The target is a TfoX N-terminal domain-containing protein from a Gammaproteobacteria bacterium: MTISPGHEQFVEYVVDLSQVIGPVYSKRMFGGHGIFLEGVMFGLVFNSTLYFKVDSDSRERYVSRGLDPFSYERKGKTTNLNYYQAPEEVLDDLNHERLE

The starting binder is a nanobody (VHH) of 120 residues: QVQLVETGGGLVQAGGSLRLSCAASGNTSNIKSMGWFRQAPGKQRELVAAILLRVKEIYADSVKGRFTISRDNTKGSVYLQMNSLKPEDTAVYYCAALQSLGRGQFADYWGRGTQVTVSS

In silico complex, binder last:
């Protein structure tokens, strides 16, 4: 899998805008980048698309909007990671804000 | 500039509820992430809850299931519903906001805080 130059810029943008909760960082995983705070992954950027970790309380907000879960294929097996695509308005806001 | 003003603090008995509000004024259109922090006497300020990138809710373990953060994206206001309050929740609660891109700062703006006191 090839990571585009725009993907890495987007990862840096997501990390920077998450700093309100503390020293957020990224690591390569699942063919993209995991987004972490203090060793706990809460986000994932894959193919320039941002996904957020969900729990039983938050999952319905994503499902009801038709947002897709992240799926990871390895050796023909599909694994779901309890991460759902961020709503489009988040992505539009992020792109708009980069226009300084 | 952005100004943040917290309201809704006060004295409440253990087991009770309070709702904190953070009103944002000024140039608020670019606020991306907002949160609530608290500081008890003799302790360091700690994260209570935040909304990242207008969508992702993050909670401290100590408040999960009891506190709920929400945001009015139209007004740029953020709220903290605090249920099942305990004496350990006694603190000054601060609202914080992040507006700047690429600066590596945790928050650009802080409110003056509102006192929450939970009596046993």
């Amino acid at each position: 899998m090839t990571i585009s130059p725009g993907h890495e810029q987007f990862v840096e943008y997501v990390v920077d805008l998450s700093q309100v909760i503390g020293p957020v960082y990224s690591k390569r995983m699942f063919g993209g980048h995991g987004i972490f705070l203090e060793g706990v992954m809460f986000g994932l950027v894959f193919n320039s698309t941002l996904y957020f970790k969900v729990d039983s309380d938050s999952r319905e907000r994503y499902v009801s909007r038709g947002l897709d879960p992240f799926s990871y294929e390895r050796k023909g097996k599909t694994t779901n990671l309890n991460y759902y695509q961020a709503p489009e308005e988040v992505l539009d806001d992020l792109n708009h804000e980069r226009l300084e | 500039q952005v100004q943040l003003v917290e309201t809704g603090g006060g004295l409440v008995q253990a087991g009770g509820s309070l709702r904190l509000s953070c009103a944002a004024s000024g140039n608020t259109s670019n606020i991306k992430s907002m949160g609530w922090f608290r500081q008890a006497p003799g302790k360091q300020r700690e994260l209570v809850a935040a909304i990242l990138l207008r969508v992702k809710e993050i909670y401290a373990d100590s408040v999960k299931g009891r506190f709920t953060i929400s945001r009015d994206n139209t007004k740029g206001s953020v709220y903290l519903q605090m249920n099942s309050l305990k004496p350990e929740d006694t603190a000054v609660y601060y609202c914080a906001a992040l507006q700047s891109l690429g600066r590596g700062q945790f928050a650009d703006y802080w409110g003056r805080g509102t006192q929450v006191t939970v009596s046993s």

The site on the target is mostly helical. It takes in a stretch from Glu12 to Ile21, further helix residues at Arg61, Tyr62, Glu89 and Val90, strand residues Phe42, Phe52 and Lys53, and loop residues Pro87, Asp92 and Asp93. Numbering runs sequentially along each chain and follows no antibody scheme.

All structures here are predicted, and every verdict on binding is computed from them rather than measured. Each trial makes substitutions in the incumbent, the best nanobody so far.

What happens with threonine in place of both Ser33 in CDR1 and Glu57 in CDR2?

The starting nanobody has no reliable placement on the target, so neither residue has known partners. The variant underperforms in silico. Its placement is also uncertain, leaving no contacts to explain the result.

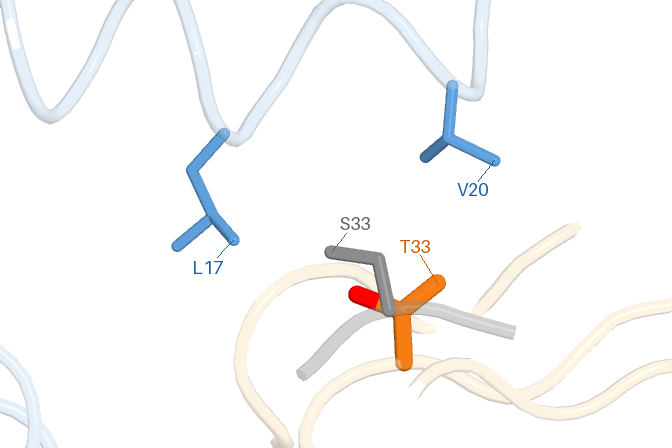
Threonine in place of Ser33 is shown with target Leu17 and Val20, with the old side chain gray, the new one orange and target residues blue. These views use one predicted model apiece and draw its polar contacts as dashes; the text counts only contacts that most of the models share.

What about glutamate in place of Leu101 and alanine in place of Gly102?

Neither of these CDR3 residues has contacts that can be trusted. In silico the pair underperforms the starting design, which remains the incumbent. The substitutions add negative charge and restrict the backbone, but without a settled pose the cause stays open.

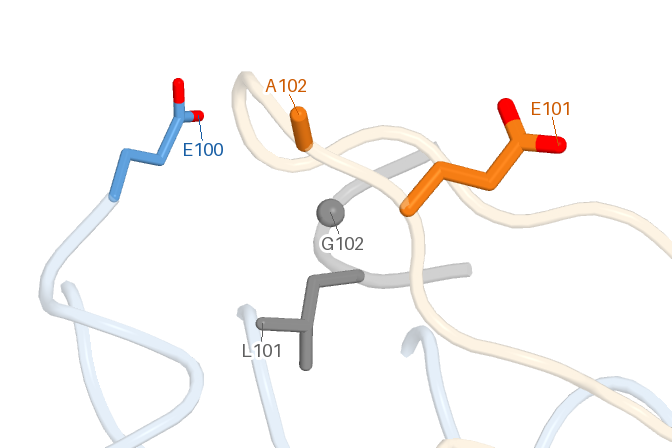
Glutamate in place of Leu101 and alanine in place of Gly102 appear with target Glu100, the old binder overlaid on the new pose.

How does the nanobody fare with serine in place of Asn30 and arginine in place of Asp108?

The old residues, in CDR1 and CDR3 respectively, again have no dependable partners. This variant outperforms the start in silico and becomes the incumbent.

A pose can now be read, in which Ser30 grazes target Glu97 and Arg108 hydrogen-bonds to the backbone of target Gln19. Trading a negative charge for a positive one plausibly suits this acid-rich site, though the trial does not separate the two substitutions.

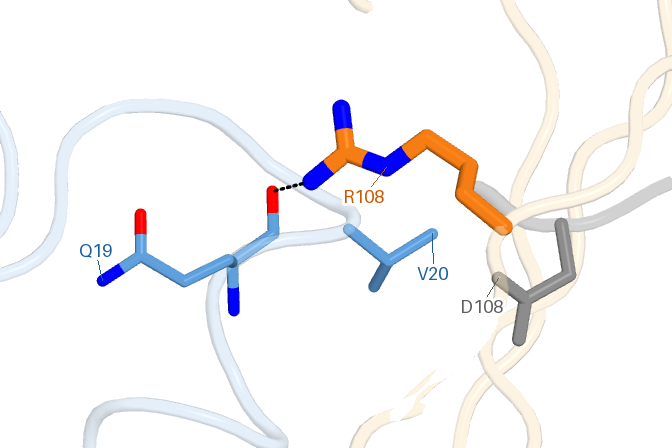
Arginine in place of Asp108 is shown with target Gln19 and Val20.

What does arginine in place of Ser100 do?

This CDR3 serine makes a hydrogen bond to target Tyr13. The variant outperforms the incumbent in silico by a wide margin, and the arginine is carried forward.

Arg100 lies against target Tyr13, Asp16 and Leu17 and forms a salt bridge with Asp16. Its long stem probably supplies packing that serine cannot, while its charged tip meets the acid. Elsewhere, binder Lys32 gains contact with target Asp93, and binder Leu98 with target Gln19 and Val20. Binder Phe37 leaves target Val20, and binder Phe106 leaves target Tyr13 and Asp16.

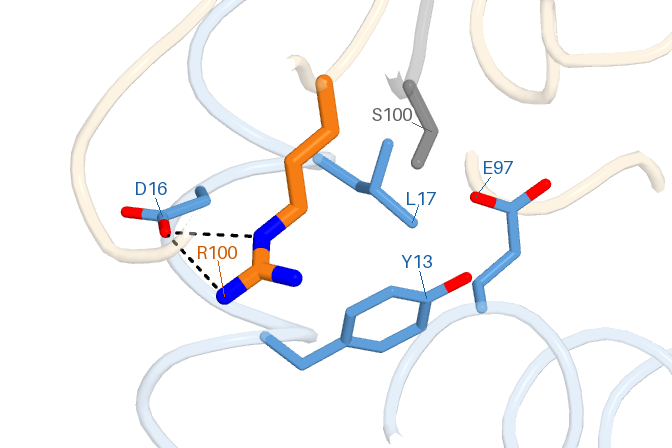
Arginine in place of Ser100 is shown with target Tyr13, Asp16, Leu17 and Glu97.

What follows from aspartate in place of both Leu53 and Gly104?

Leu53 in CDR2 nestles among target Leu17, Phe52, Val90 and Leu94, and the backbone of Gly104 in CDR3 hydrogen-bonds to target Asp16. The variant heavily underperforms in silico and can no longer be placed with confidence. Either substitution could be responsible, since one would put a charge in a greasy patch and the other an acid beside an acid.

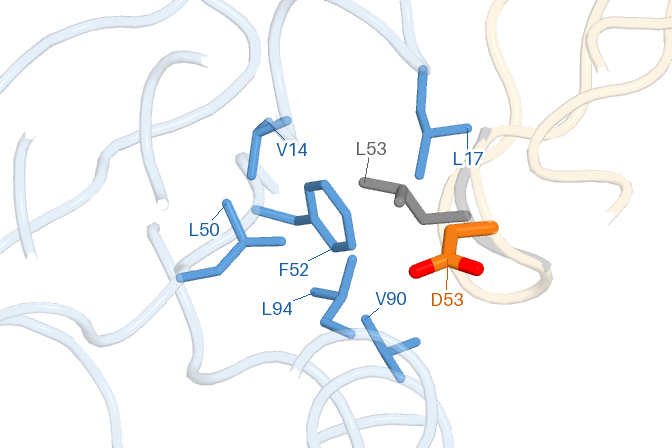
Aspartate in place of Leu53 is overlaid on the earlier pose, among target residues including Leu17, Phe52, Val90 and Leu94.

How does tyrosine in place of both Lys32 and Ile58 compare?

Lys32 in CDR1 touches target Leu17 and Asp93 and forms a salt bridge with target Glu97. Ile58 in CDR2 rests on target Ile21 and Phe42. In silico, the result underperforms by a large margin.

Tyr32 keeps the packing but not the salt bridge, and Tyr58 adds target Leu37 to its partners. Binder Arg100 switches its salt bridge from target Asp16 to Glu97, binder Arg103 loses its bridge to target Glu12, and binder Leu98 leaves target Gln19. The disturbed charge pairing may cost more than the extra aromatic contact returns.

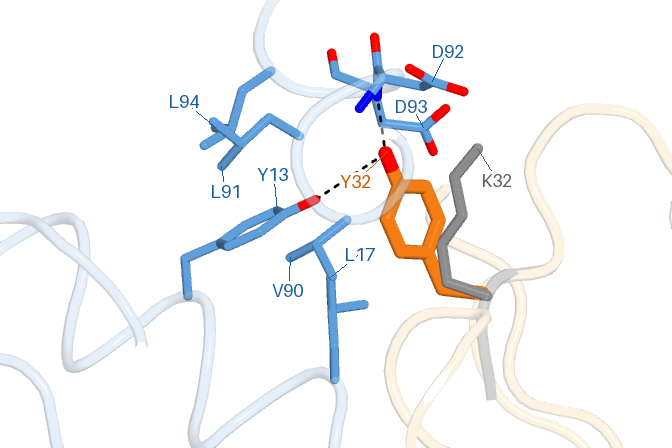
Tyrosine in place of Lys32 appears with target Tyr13, Leu17 and the stretch from Val90 to Leu94.

What comes of glutamine in place of Glu57 and isoleucine in place of Arg100?

Glu57 forms a salt bridge with target Arg61, while Arg100 bridges to target Asp16 and lies along Tyr13 and Leu17. The pair greatly underperforms the incumbent in silico.

Gln57 finds no lasting partner, and Ile100 touches only target Leu17. Contacts also lapse between binder Lys32 and target Asp93, and between binder Val55 and target Pro87. Removing the salt bridges is a likely cause, with the share of each unknown.

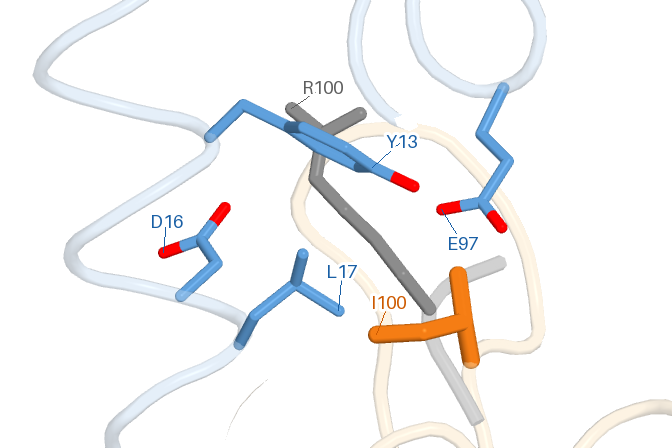
Isoleucine in place of Arg100 is shown with target Tyr13, Asp16, Leu17 and Glu97.

What is the effect of methionine in place of Gly35?

This CDR1 glycine only brushes target Val20. The substitution underperforms in silico. The nanobody adopts a different pose, where Met35 makes marginal contact with target Leu37. The earlier arrangement may lack room for a long side chain here.

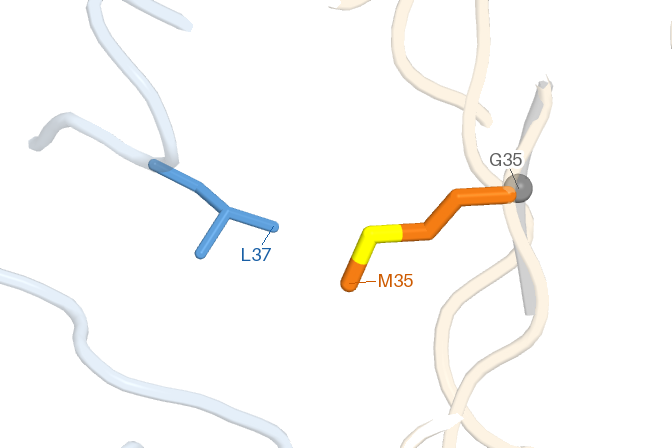
Methionine in place of Gly35 appears with target Leu37, the old binder overlaid on the new pose.

And asparagine in place of Glu57, with histidine in place of Leu98?

Glu57 pairs with target Arg61, and Leu98 in CDR3 sits against target Leu17, Gln19 and Val20. This variant underperforms severely in silico.

In the changed pose, Asn57 has no consistent contact, while His98 hydrogen-bonds to the backbone of target Gln19 and Gly22 and touches Ile21 and Gly22. These new bonds apparently fail to make up for the salt bridge and the leucine's nonpolar fit.

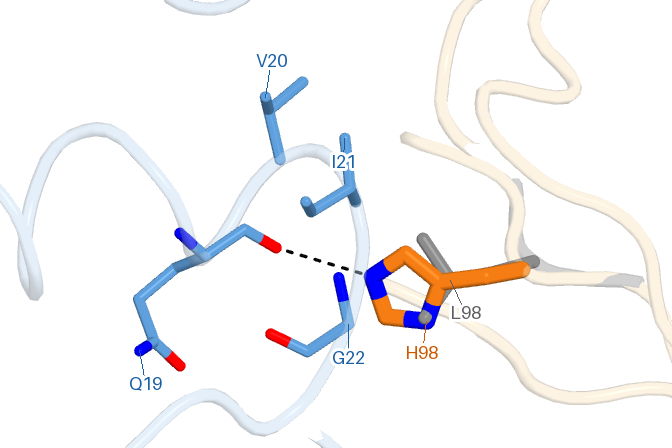
Histidine in place of Leu98 appears with target Gln19 through Gly22, the old binder overlaid on the new pose.

Where do glycine in place of Ser30 and tyrosine in place of Leu52 lead?

Ser30 scarcely reaches target Glu97, whereas Leu52 in CDR2 fits against target Ser18, Ile21 and Phe42. In silico the variant underperforms by a long way, and its position on the target becomes uncertain. Tyrosine may be too bulky for the leucine's space, although added flexibility from glycine cannot be excluded.

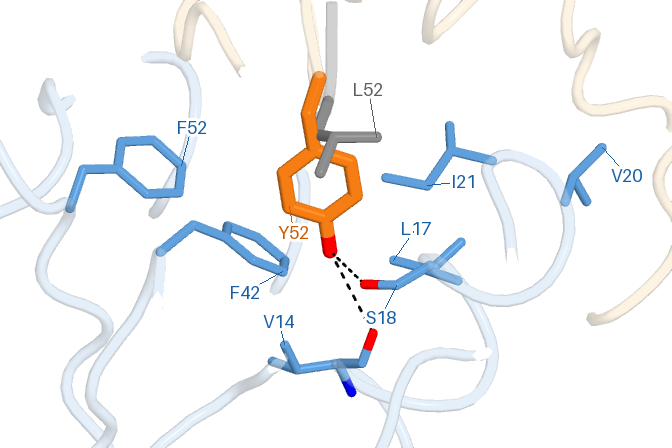
Tyrosine in place of Leu52 is shown among target residues including Ser18, Ile21 and Phe42.

What happens with glycine in place of Leu53 and lysine in place of Arg103?

Leu53 occupies the patch of target Leu17, Phe52, Val90 and Leu94, and Arg103 in CDR3 forms a salt bridge with target Glu12. The combination strongly underperforms in silico, with no dependable pose.

Lysine keeps the charge while glycine removes a whole side chain, so suspicion falls on position 53. That fits the earlier aspartate result, but neither trial changes Leu53 alone.

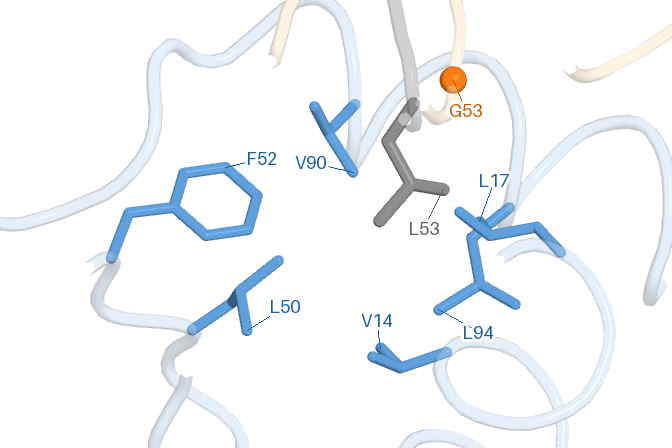
Glycine in place of Leu53 is shown among target residues including Leu17, Phe52, Val90 and Leu94.

How does asparagine in place of both Leu98 and Arg108 turn out?

Leu98 covers target Leu17, Gln19 and Val20, and Arg108 bonds to the backbone of that same Gln19. The variant underperforms the incumbent in silico by a wide margin.

Asn98 retains only target Leu17, and Asn108 holds no stable contact. Binder Arg100 again swaps its salt bridge from target Asp16 to Glu97, binder Arg103 loses its bridge to target Glu12, and binder Gly104 loses its hydrogen bond to target Asp16. One or both of the replaced residues may help hold CDR3 in register along the helix.

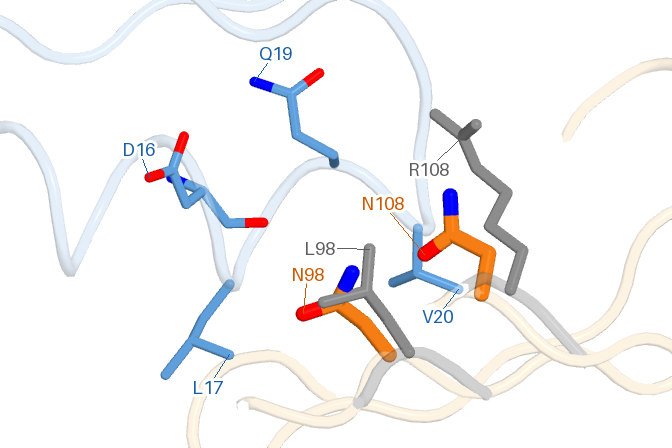
Asparagine in place of both Leu98 and Arg108 is shown with target Asp16, Leu17, Gln19 and Val20.

What about methionine in place of Ile58 and tyrosine in place of Phe106?

Ile58 rests on target Ile21 and Phe42, and Phe106 in CDR3 on target Gln19. The pair outperforms in silico, and both substitutions enter the incumbent.

Each new residue keeps its predecessor's partners, while binder Leu53 shifts from target Phe52 to Tyr13. Flexible methionine may settle more comfortably, or tyrosine may suit a polar neighbor, but the contacts offer no clear explanation.

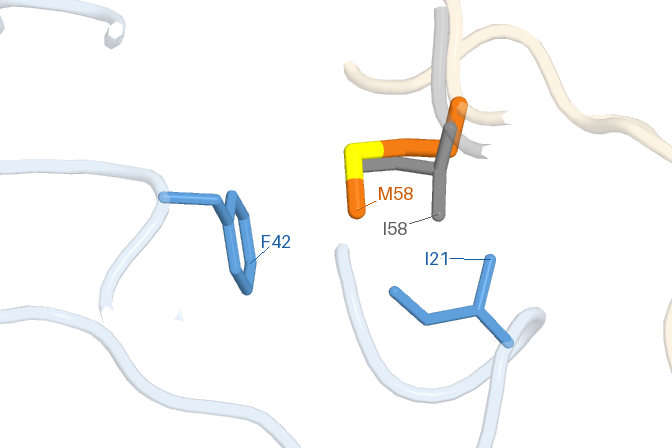
Methionine in place of Ile58 is shown with target Ile21 and Phe42.

What does glutamine in place of Met34 do?

Met34 in CDR1 makes only glancing contact with target Val20. Against the new incumbent, this variant underperforms in silico.

Gln34 touches Val20 just as lightly. Binder Arg100 adds a salt bridge to target Glu97, and binder Arg103 loses its packing against target Glu12. This methionine usually faces a nanobody's core, so a polar replacement might unsettle the loops, though the contacts do not establish that.

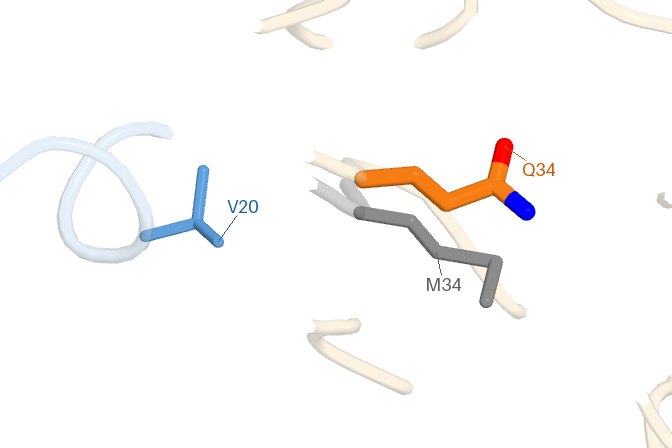
Glutamine in place of Met34 is shown with target Val20.

How does leucine in place of Arg100 compare?

The arginine lies along target Tyr13, Asp16 and Leu17 and pairs with the charge of Asp16. In silico, leucine underperforms it by a large margin.

Leu100 still touches target Tyr13 and Leu17 but loses Asp16. Binder Arg108 gains a hydrogen bond to the backbone of target Val20, and binder Leu53 leaves target Tyr13. Together with the serine and isoleucine results, this single substitution suggests that reaching Asp16 with a positive charge is much of arginine's value.

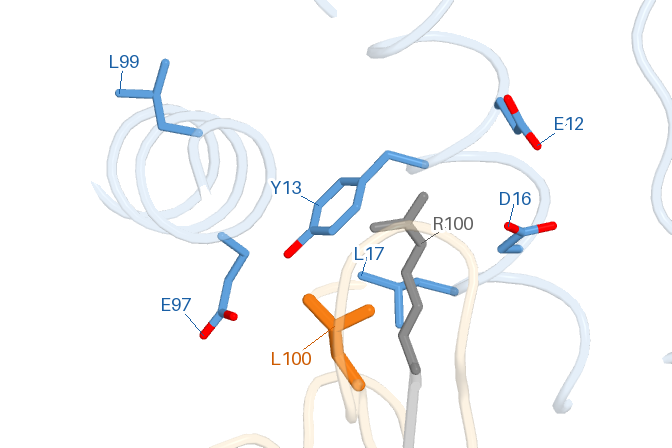
Leucine in place of Arg100 appears among target residues including Tyr13, Asp16 and Leu17.

What comes of glutamine in place of Met34 together with glutamate in place of Ala107?

Met34 skims target Val20, and Ala107 in CDR3 has no regular partner. The variant roughly matches the incumbent in silico and is not carried forward.

Gln34 still skims Val20, and Glu107 finds no steady contact. Binder Leu53 returns from target Tyr13 to Phe52, binder Tyr106 gains target Asp16, and binder Arg108 gains target Val20, while binder Arg103 again loses packing against target Glu12. Since Gln34 alone does harm, Glu107 seems to offset it, perhaps indirectly through neighboring CDR3 residues.

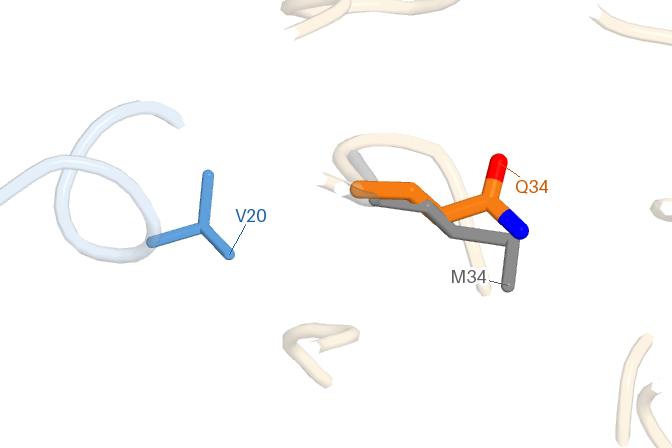
Glutamine in place of Met34 appears beside target Val20.

The best design overall has serine in place of Asn30, methionine in place of Ile58, arginine in place of Ser100, tyrosine in place of Phe106 and arginine in place of Asp108. It far outperforms the start in silico, and its interface is predicted with confidence.

Its sequence is: QVQLVETGGGLVQAGGSLRLSCAASGNTSSIKSMGWFRQAPGKQRELVAAILLRVKEMYADSVKGRFTISRDNTKGSVYLQMNSLKPEDTAVYYCAALQRLGRGQYARYWGRGTQVTVSS

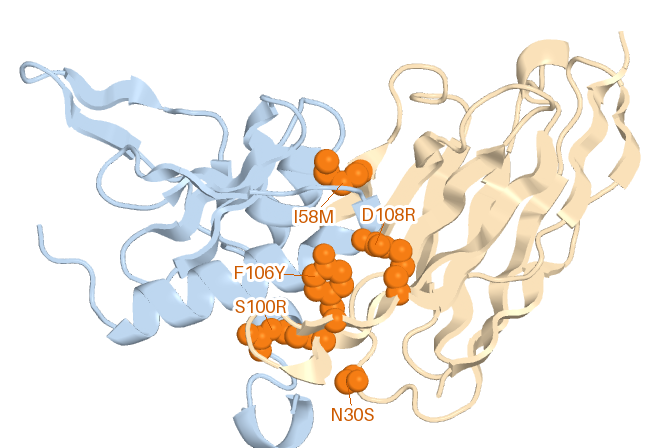
The whole final complex shows the target in pale blue, the binder in pale orange and the side chains that differ from the start as orange spheres.

What does this target want from a binder?

The predictions favor a positively charged CDR3 along the target's Glu12 to Ile21 stretch. The best-supported choice is binder Arg100, which combines packing with a salt bridge to target Asp16. Around it, Arg103 pairs with target Glu12, the Gly104 backbone bonds to target Asp16, Tyr106 and Arg108 meet target Gln19, and nonpolar Leu98 covers target Leu17 and Val20.

They also favor a largely hydrophobic CDR2, with Leu52 and Met58 on target Ile21 and Phe42, Leu53 on target Tyr13, Leu17 and Val90, and Val55 on target Phe52, Pro87 and Val90. Acidic Glu57 complements target Arg61. The evidence here is less direct, resting on modelled contacts and paired substitutions.

The predictions disfavor the uncharged residues tried at binder position 100, methionine at 35 and glutamine alone at 34. More tentatively, they argue against tyrosine at 32, 52 or 58, aspartate or glycine at 53, neutral amides at 57, polar residues at 98 and an acid at 104.